The target is an SH3 domain-containing protein from Streptosporangiales.

Target sequence: MRLALNVRRFAVAAAAVTATAGLLPITATAAQAAPAGPVPASAHAAQRLDFRAPGIIIWSEPRKGSVRRGLGYPGQGFESDKVEKHAYYMCDNGLDTEWWYHGRNVGTGVTGWVPACNLTY

Starting minibinder: QKFSDEFSDYLDFLRILQNSKDEEEFLKKFKEKFPKSSENNSDAFYAYYKRQAKKYFERKAAAQ

Predicted starting complex, target first:
Amino acid sequence: MRLALNVRRFAVAAAAVTATAGLLPITATAAQAAPAGPVPASAHAAQRLDFRAPGIIIWSEPRKGSVRRGLGYPGQGFESDKVEKHAYYMCDNGLDTEWWYHGRNVGTGVTGWVPACNLTY
Amino acid sequence: QKFSDEFSDYLDFLRILQNSKDEEEFLKKFKEKFPKSSENNSDAFYAYYKRQAKKYFERKAAAQ
């Protein structure tokens, strides 16, 4: 089986050290005004993601049927602070996953859970 | 950690998938990233991700 699966390439290369200062987000390269404020890079959540399609639901718990806290749209950005394996979810693009990101829609401030198949990388 | 590795591979899969225009391009890129698993069509890892990609492109074609 596939053992050498590892190496979290989302080790956010340079991003892990993105100081919170500056205009920009946590990804270490060109500062952007997207994320929030001057918070130091969150644990492993230095990844800056985005919504793959209009109207992606941000859930209150990592499962379908929990409260819909809000929506995400491409371009708004999703800043994740953790990823966990939880309930099975089928995205409408044909993929399914048990991997969920918790984070914040950067454009709206809404926080919650989004299945990994609903984000872009 | 096992979960870290498993998730890392899922992310690699997603990145390849989202940057491929069709299943043929996906398979080419996937084999470049996971050459050992791709050597054997019966490999469970390879089979699983090929099935995921097939569904993705079928759904994408239906939505266009």

All structures and binding effects described here come from calculation, not from experiment.

## Positions 13, 14, 37 and 52

What happens when the starting binder, our first reference, takes Phe13→Ile and Leu14→Met in helix 1, Ser37→Gly in helix 3 and Gln52→Leu in helix 4? The variant is predicted to bind much more weakly.

Ile13 loses the contact Phe13 made with target Leu95, and Met14 keeps target Tyr121 but not Ala116. Leu52 still lies against the target, but its nonpolar side chain cannot repeat glutamine's hydrogen bonds to Asp96. Position 37 has no steady contact either way. The losses cannot be pinned on any one swap.

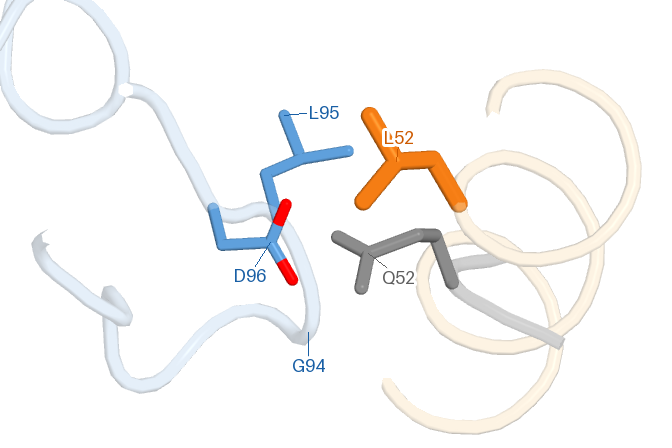
Gln52→Leu beside target Gly94, Leu95 and Asp96, with the old side chain gray, the new one orange and target residues blue. In every panel, a dashed line is a polar contact in that particular model; a bond that most other predictions lack is treated as absent in the text.

## Positions 3, 11, 18 and 55

How does the binder fare with Phe3→Glu, Leu11→Met and Gln18→Tyr in helix 1, plus Lys55→Arg in helix 4? It ranks better and becomes the reference.

Arg55 keeps lysine's salt bridge to target Asp96 and adds a hydrogen bond to the Gly94 backbone, as its branched, donor-rich tip allows. Tyr18 rests on target Tyr121 while retaining a hydrogen bond to the Leu119 backbone. Met11 stays on Tyr121, and position 3 moves from target Trp99 to Lys85. The swaps share the credit.

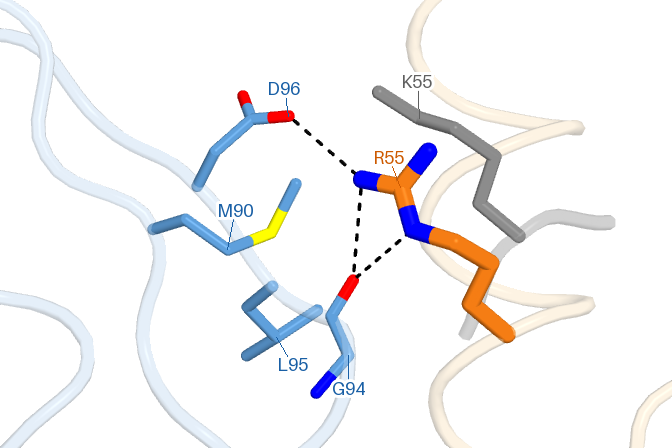
Lys55→Arg with target Met90, Gly94, Leu95 and Asp96.

## Positions 17 and 18

What about pairing Leu17→Met with Tyr18→Gln? The predicted effect is negative.

Met17 only grazes target Leu95, where leucine sat firmly. Gln18 hardly reaches target Tyr121 and loses the bond to the Leu119 backbone. Either loosened contact could be responsible.

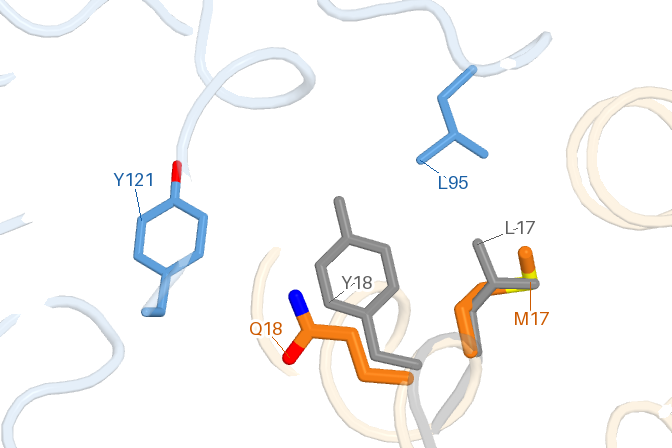
Leu17→Met and Tyr18→Gln near target Leu95 and Tyr121, with the old binder overlaid on the new pose.

## Position 7

Does Phe7→Leu matter in helix 1? The ranking hardly moves, and Phe7 stays.

The phenyl ring covers Val83, Trp99 and Tyr101 on the target's strands. Leucine keeps the first two and, as the binder repositions, trades Tyr101 for Ala41 and His44. A smaller hydrophobic side chain apparently serves about as well.

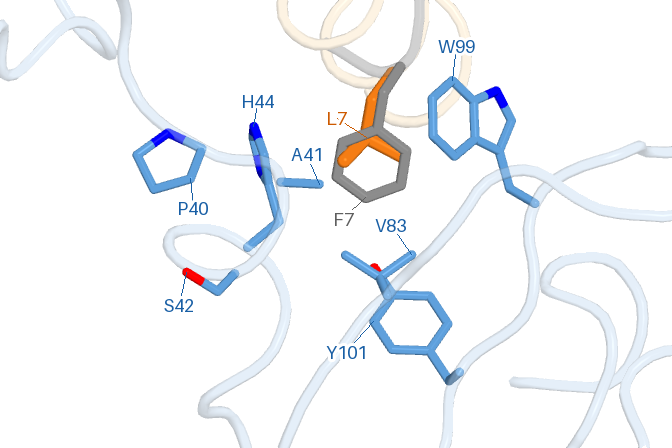
Phe7→Leu among target Ala41, His44, Val83, Trp99 and Tyr101.

## Position 8

What does Ser8→Phe do? Predicted binding is essentially unchanged, so the swap is not kept.

Serine has no steady partner. In the altered pose, Phe8 meets Asn6 and Arg9 near the target's N-terminus, and binder Asp12 forms a salt bridge with that arginine. Extra contacts do not necessarily improve a design.

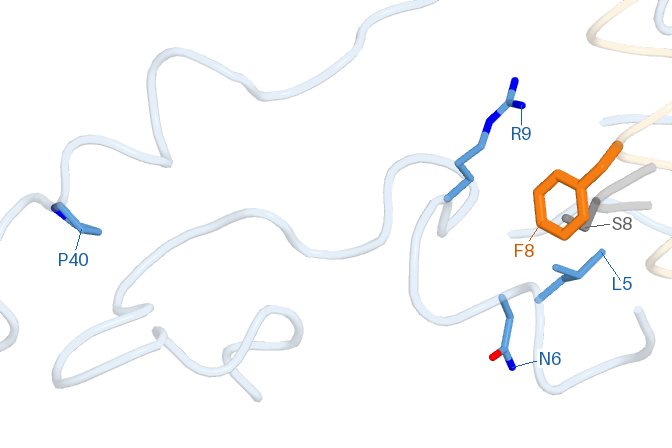
Ser8→Phe near target Asn6 and Arg9.

## Position 3

How does Glu3→Ala compare? It ranks about level with the reference, which stands.

Glu3 leans on target Lys85, whereas the short alanine merely brushes Trp99. That contact at the start of helix 1 seems to contribute little.

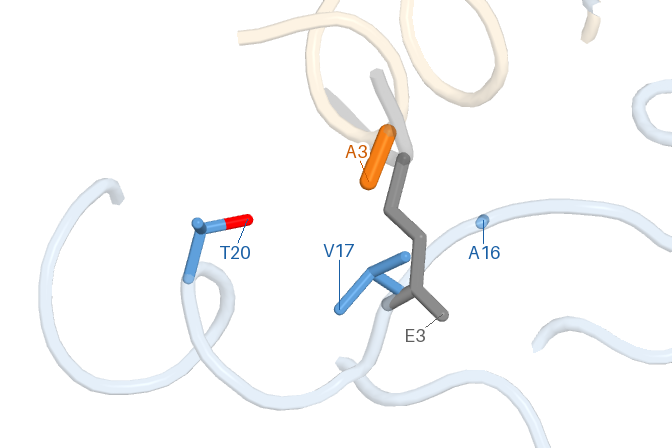
Glu3→Ala with target Ala16, Val17 and Thr20, the old binder overlaid on the new pose.

## Positions 17 and 52

What follows from Leu17→Arg together with Gln52→Ser? The calculation strongly disfavors the pair.

No reliable pose emerges, so the new contacts are unknown. Both original residues touch target Leu95, and Gln52 also hydrogen-bonds to Asp96. Arginine may bring unwelcome charge to a hydrophobic contact, or serine may be too short to reach.

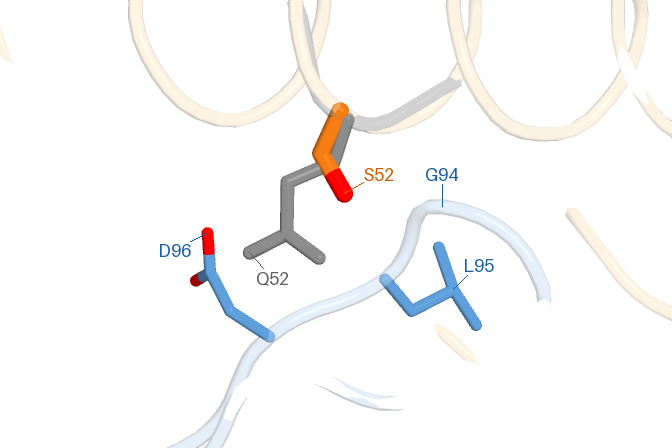
Gln52→Ser near target Gly94, Leu95 and Asp96, with the variant placed on the earlier pose.

## Positions 9 and 59

Do Asp9→Glu in helix 1 and Arg59→Tyr in helix 4 make a difference? The predicted effect is neutral, and neither is carried forward.

Position 9 makes no lasting contact with either acid. Arg59 hydrogen-bonds to the backbone of target Asp92, while tyrosine lies against Asp92 and Asn93 without that bond. Packing may be an adequate substitute on this loop.

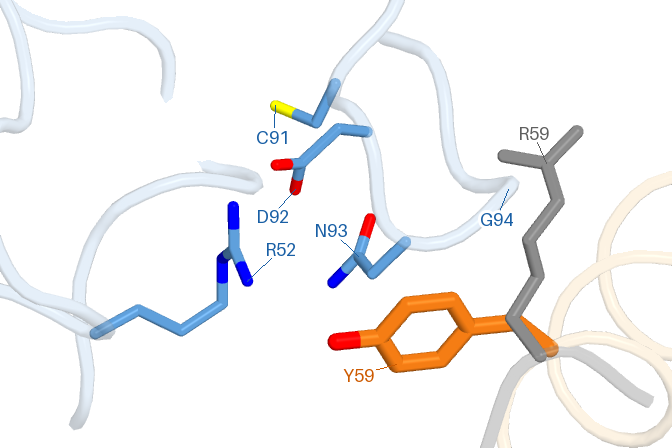
Arg59→Tyr beside target Asp92, Asn93 and Gly94.

## Positions 7 and 55

What if Phe7→Arg is combined with Arg55→Asn? This variant ranks worse.

Arg7 puts a charge against target Val83 and Trp99 and gives up Tyr101. The short, neutral Asn55 still touches target Gly94 but loses both the backbone hydrogen bond and the Asp96 salt bridge. Binder Met11 picks up Trp99 and Tyr101, evidently too little to compensate.

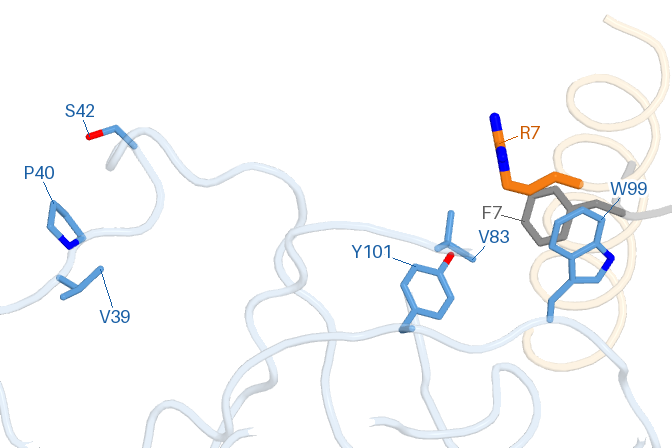
Phe7→Arg with target Val83, Trp99 and Tyr101.

## Position 6

How is Glu6→Trp received? Predicted binding is far weaker.

The salt bridge between Glu6 and target Lys85 disappears, and the bulky tryptophan finds no stable partner as the binder moves. The lost charge pair may matter, though this swap cannot separate that from the effect of added bulk.

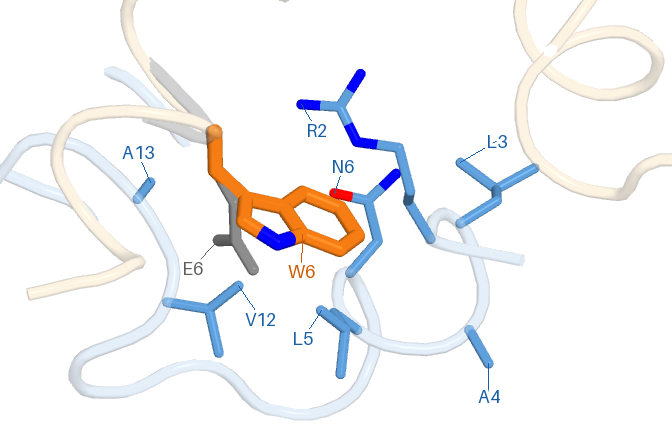
Glu6→Trp near target Arg2, Leu3 and Leu5, with the old binder overlaid on the new pose.

## Positions 5 and 6

And Asp5→Thr with Glu6→Arg? The calculation has no real preference, so the reference is unchanged.

Arg6 also forfeits the salt bridge and only skims target Trp99. Here, however, Thr5 hydrogen-bonds to Trp99 and, through its backbone, to target Lys85, which binder Ser4 also reaches. These bonds may make up the loss, suggesting that the salt bridge is replaceable.

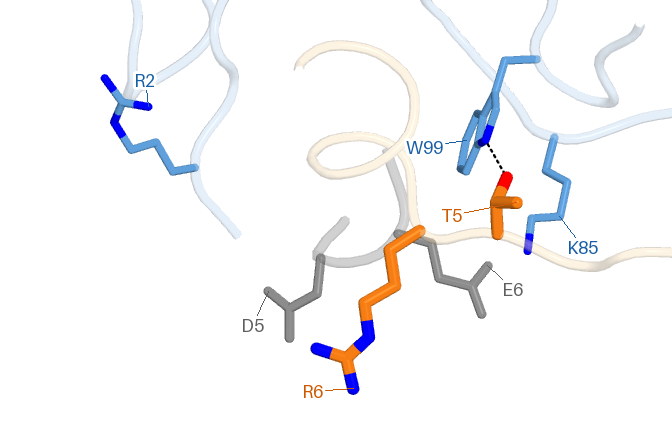
Asp5→Thr and Glu6→Arg with target Lys85 and Trp99.

## Positions 52 and 56

What do Gln52→Glu and Tyr56→Glu do in helix 4? The variant ranks far worse.

The model cannot place it with confidence. In the reference, Gln52 bonds to target Asp96, and Tyr56 covers Asn93 and Leu95. Repulsion is a plausible explanation, since the swaps add negative charge facing a stretch that already carries Asp92 and Asp96. Losing the aromatic ring may hurt too.

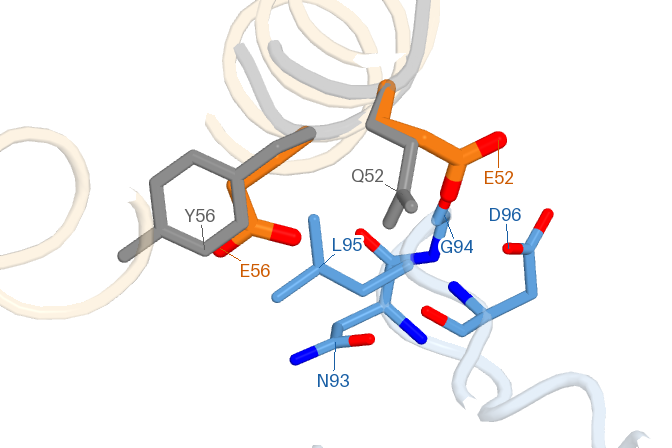
Gln52→Glu and Tyr56→Glu near target Asn93, Leu95 and Asp96, with the variant placed on the earlier pose.

## Positions 5, 6, 11 and 34

How do Asp5→Asn, Glu6→Gln, Met11→Phe and the loop swap Phe34→Asp work together? Their predicted effect is strongly negative.

Asn5 and Gln6 make only glancing contact with target Trp99, and the Lys85 salt bridge is gone. Phe11 keeps target Tyr121 and adds His44. Position 34 has no steady target contact, but replacing a hydrophobic ring with a charge could unsettle the binder's own fold. The cause remains unresolved.

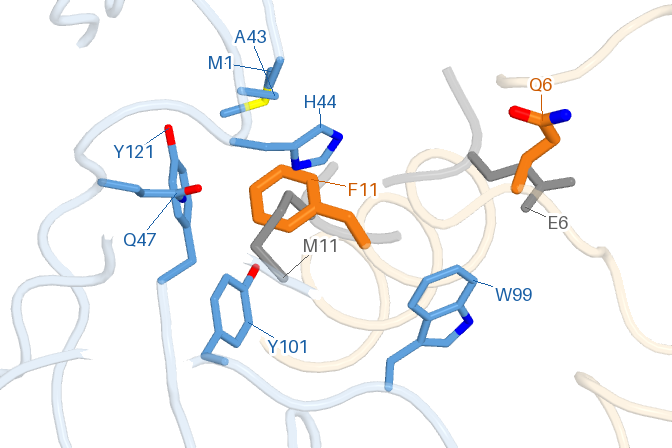
Met11→Phe and Glu6→Gln with target His44, Trp99 and Tyr121.

## Position 13

What does Phe13→Ile do alone? The variant is predicted to bind more weakly.

Phenylalanine reaches target Leu95, while the shorter, branched isoleucine holds no contact. Binder Tyr10 regains target Ala116 without rescuing the result. Hydrophobicity alone seems insufficient here, and reach probably matters too. This swap may explain part of the first variant's drop.

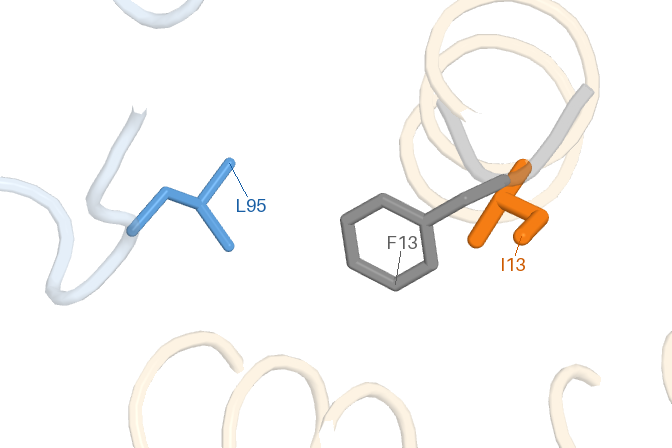
Phe13→Ile beside target Leu95.

## Position 18

What comes of Tyr18→Asp? The calculation favors it, making this the new reference.

Tyrosine's packing on target Tyr121 and its bond to the Leu119 backbone give way to a salt bridge with Arg52, in a target loop. With only one swap involved, the gain belongs to Asp18. The likely reason is that its carboxylate complements a positive charge that neither tyrosine nor glutamine paired with.

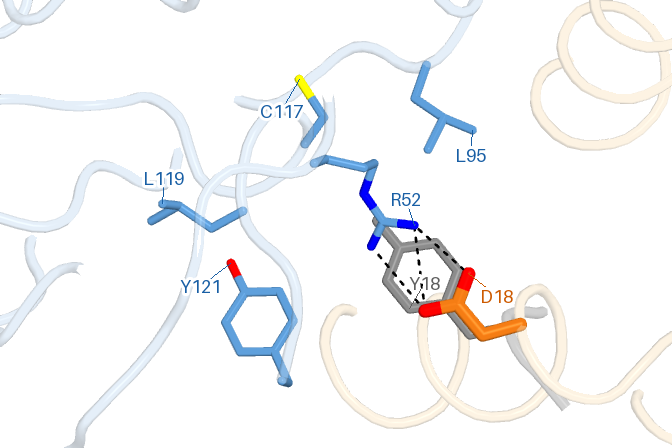
Tyr18→Asp with target Arg52, Leu119 and Tyr121.

## Positions 11 and 18

Where do Met11→Tyr and Asp18→Ile leave the design? It ranks much worse.

Ile18 settles on target Tyr121 but cannot form the salt bridge with target Arg52. Tyr11 keeps Tyr121, touches His44 and hydrogen-bonds to Gln47, while binder Tyr10 loses a bond to the target's Asp96 backbone. The missing salt bridge is a reasonable suspect, though a ring at position 11 may also cost something.

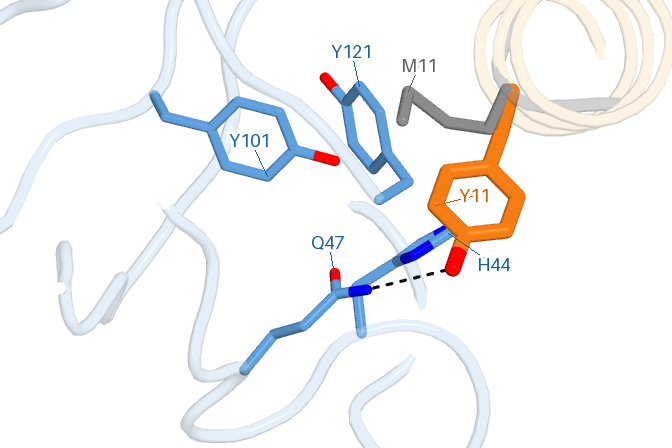
Met11→Tyr near target His44, Gln47 and Tyr121, with the old binder overlaid on the new pose.

## Positions 48 and 52

What is the effect of Tyr48→Arg with Gln52→Asn in helix 4? The pair is predicted to bind more tightly and becomes the reference.

Tyr48 offered target Asp96 a hydrogen bond, whereas arginine forms salt bridges with both Asp96 and Glu98. Asn52 is shorter than glutamine but retains the amide, the bonds to Asp96's side chain and backbone, and the contact with target Leu95. Charge complementarity looks like the source of the gain, although the swaps are not separated here.

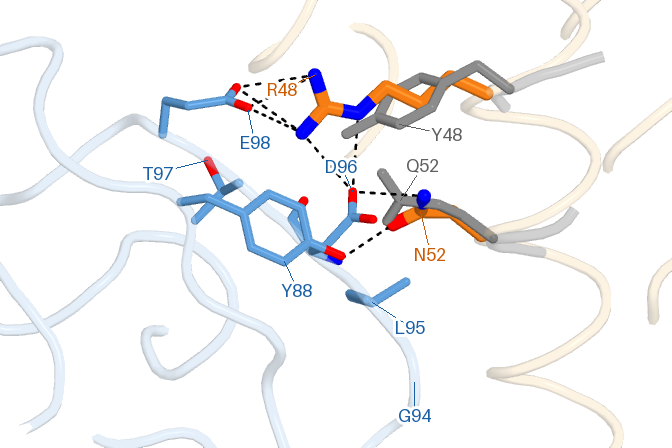
Tyr48→Arg and Gln52→Asn with target Leu95, Asp96 and Glu98.

## Position 48

How does Arg48→Trp compare? It is disfavored by the calculation.

Tryptophan rests against target Asp96, but the salt bridges to Asp96 and Glu98 vanish. Binder Tyr10 recovers its bond to the Asp96 backbone, which is not enough. With Asn52 held constant, this supports the idea that the acidic patch prefers a positive charge to an aromatic ring.

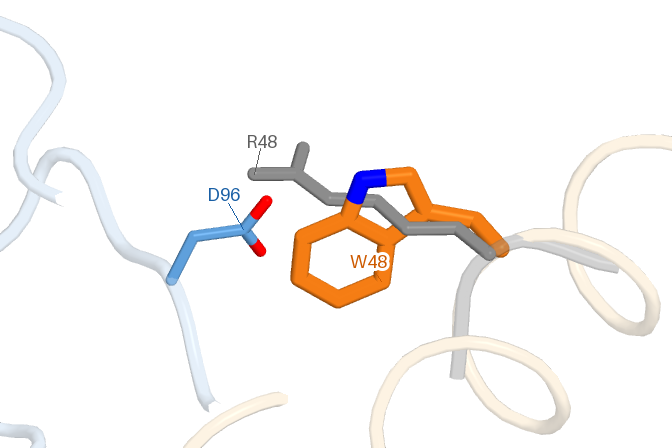
Arg48→Trp beside target Asp96, with the old binder overlaid on the new pose.

## Positions 14 and 56

What happens with Leu14→Phe and Tyr56→Lys? Predicted binding weakens sharply.

Phe14 keeps target Tyr121 and extends to Arg52 and Leu95, while binder Phe13 loses its hold on Leu95. Lys56 touches that leucine but no longer covers target Asn93. The new ring may crowd out Phe13, or lysine may be a poor substitute for tyrosine's broad face.

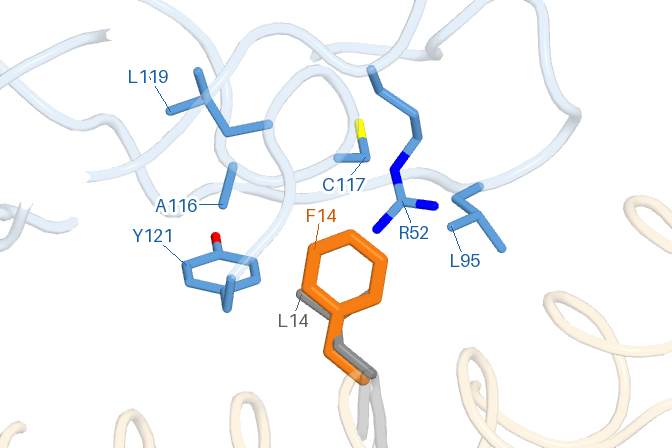
Leu14→Phe among target Arg52, Leu95 and Tyr121.

## What this target wants

The best design carries Phe3→Glu, Leu11→Met, Gln18→Asp, Tyr48→Arg, Gln52→Asn and Lys55→Arg. It ranks far better than the start and has a confidently predicted interface.

Final sequence: QKESDEFSDYMDFLRILDNSKDEEEFLKKFKEKFPKSSENNSDAFYARYKRNAKRYFERKAAAQ

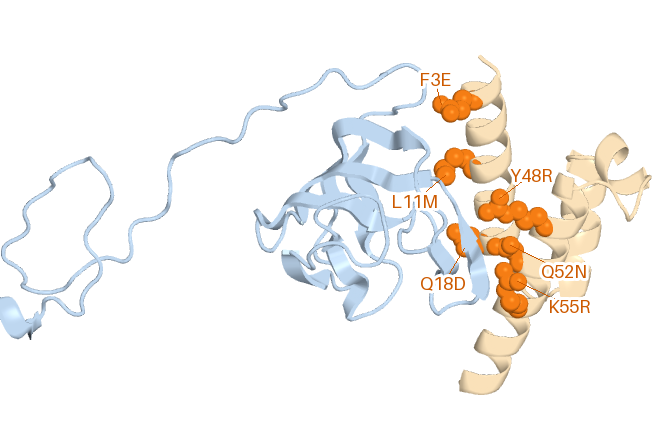
The final complex, with the target pale blue, the binder pale orange and side chains that differ from the start as orange spheres.

Along helix 1, the predictions favor a hydrophobic face with acidic ends. Binder position 7 takes phenylalanine or leucine against target Val83 and Trp99, and Tyr10, never varied, covers Thr97, Trp99 and Ala116. Met11 and Leu14 meet target Tyr121, while Phe13 and Leu17 meet Leu95. Asp18 is favored opposite target Arg52. Glu6 pairs with target Lys85, though hydrogen bonds from neighboring binder residues may stand in for it.

Along helix 4, they favor positive charges and hydrogen-bond donors: Arg48 for target Asp96 and Glu98, a neutral amide at 52 for Asp96, and Arg55 for Asp96 and the Gly94 backbone. Tyr56 supplies a ring over target Asn93 and Leu95. Binder positions 3, 8, 9 and 59 appear more forgiving.

The clearest things to avoid, by these predictions, are tryptophan at 6 or 48 and isoleucine at 13. Variants with rings at 11 or 14, charges at 17 or 56, or no amide at 52 also rank poorly, but those warnings rest on combined swaps.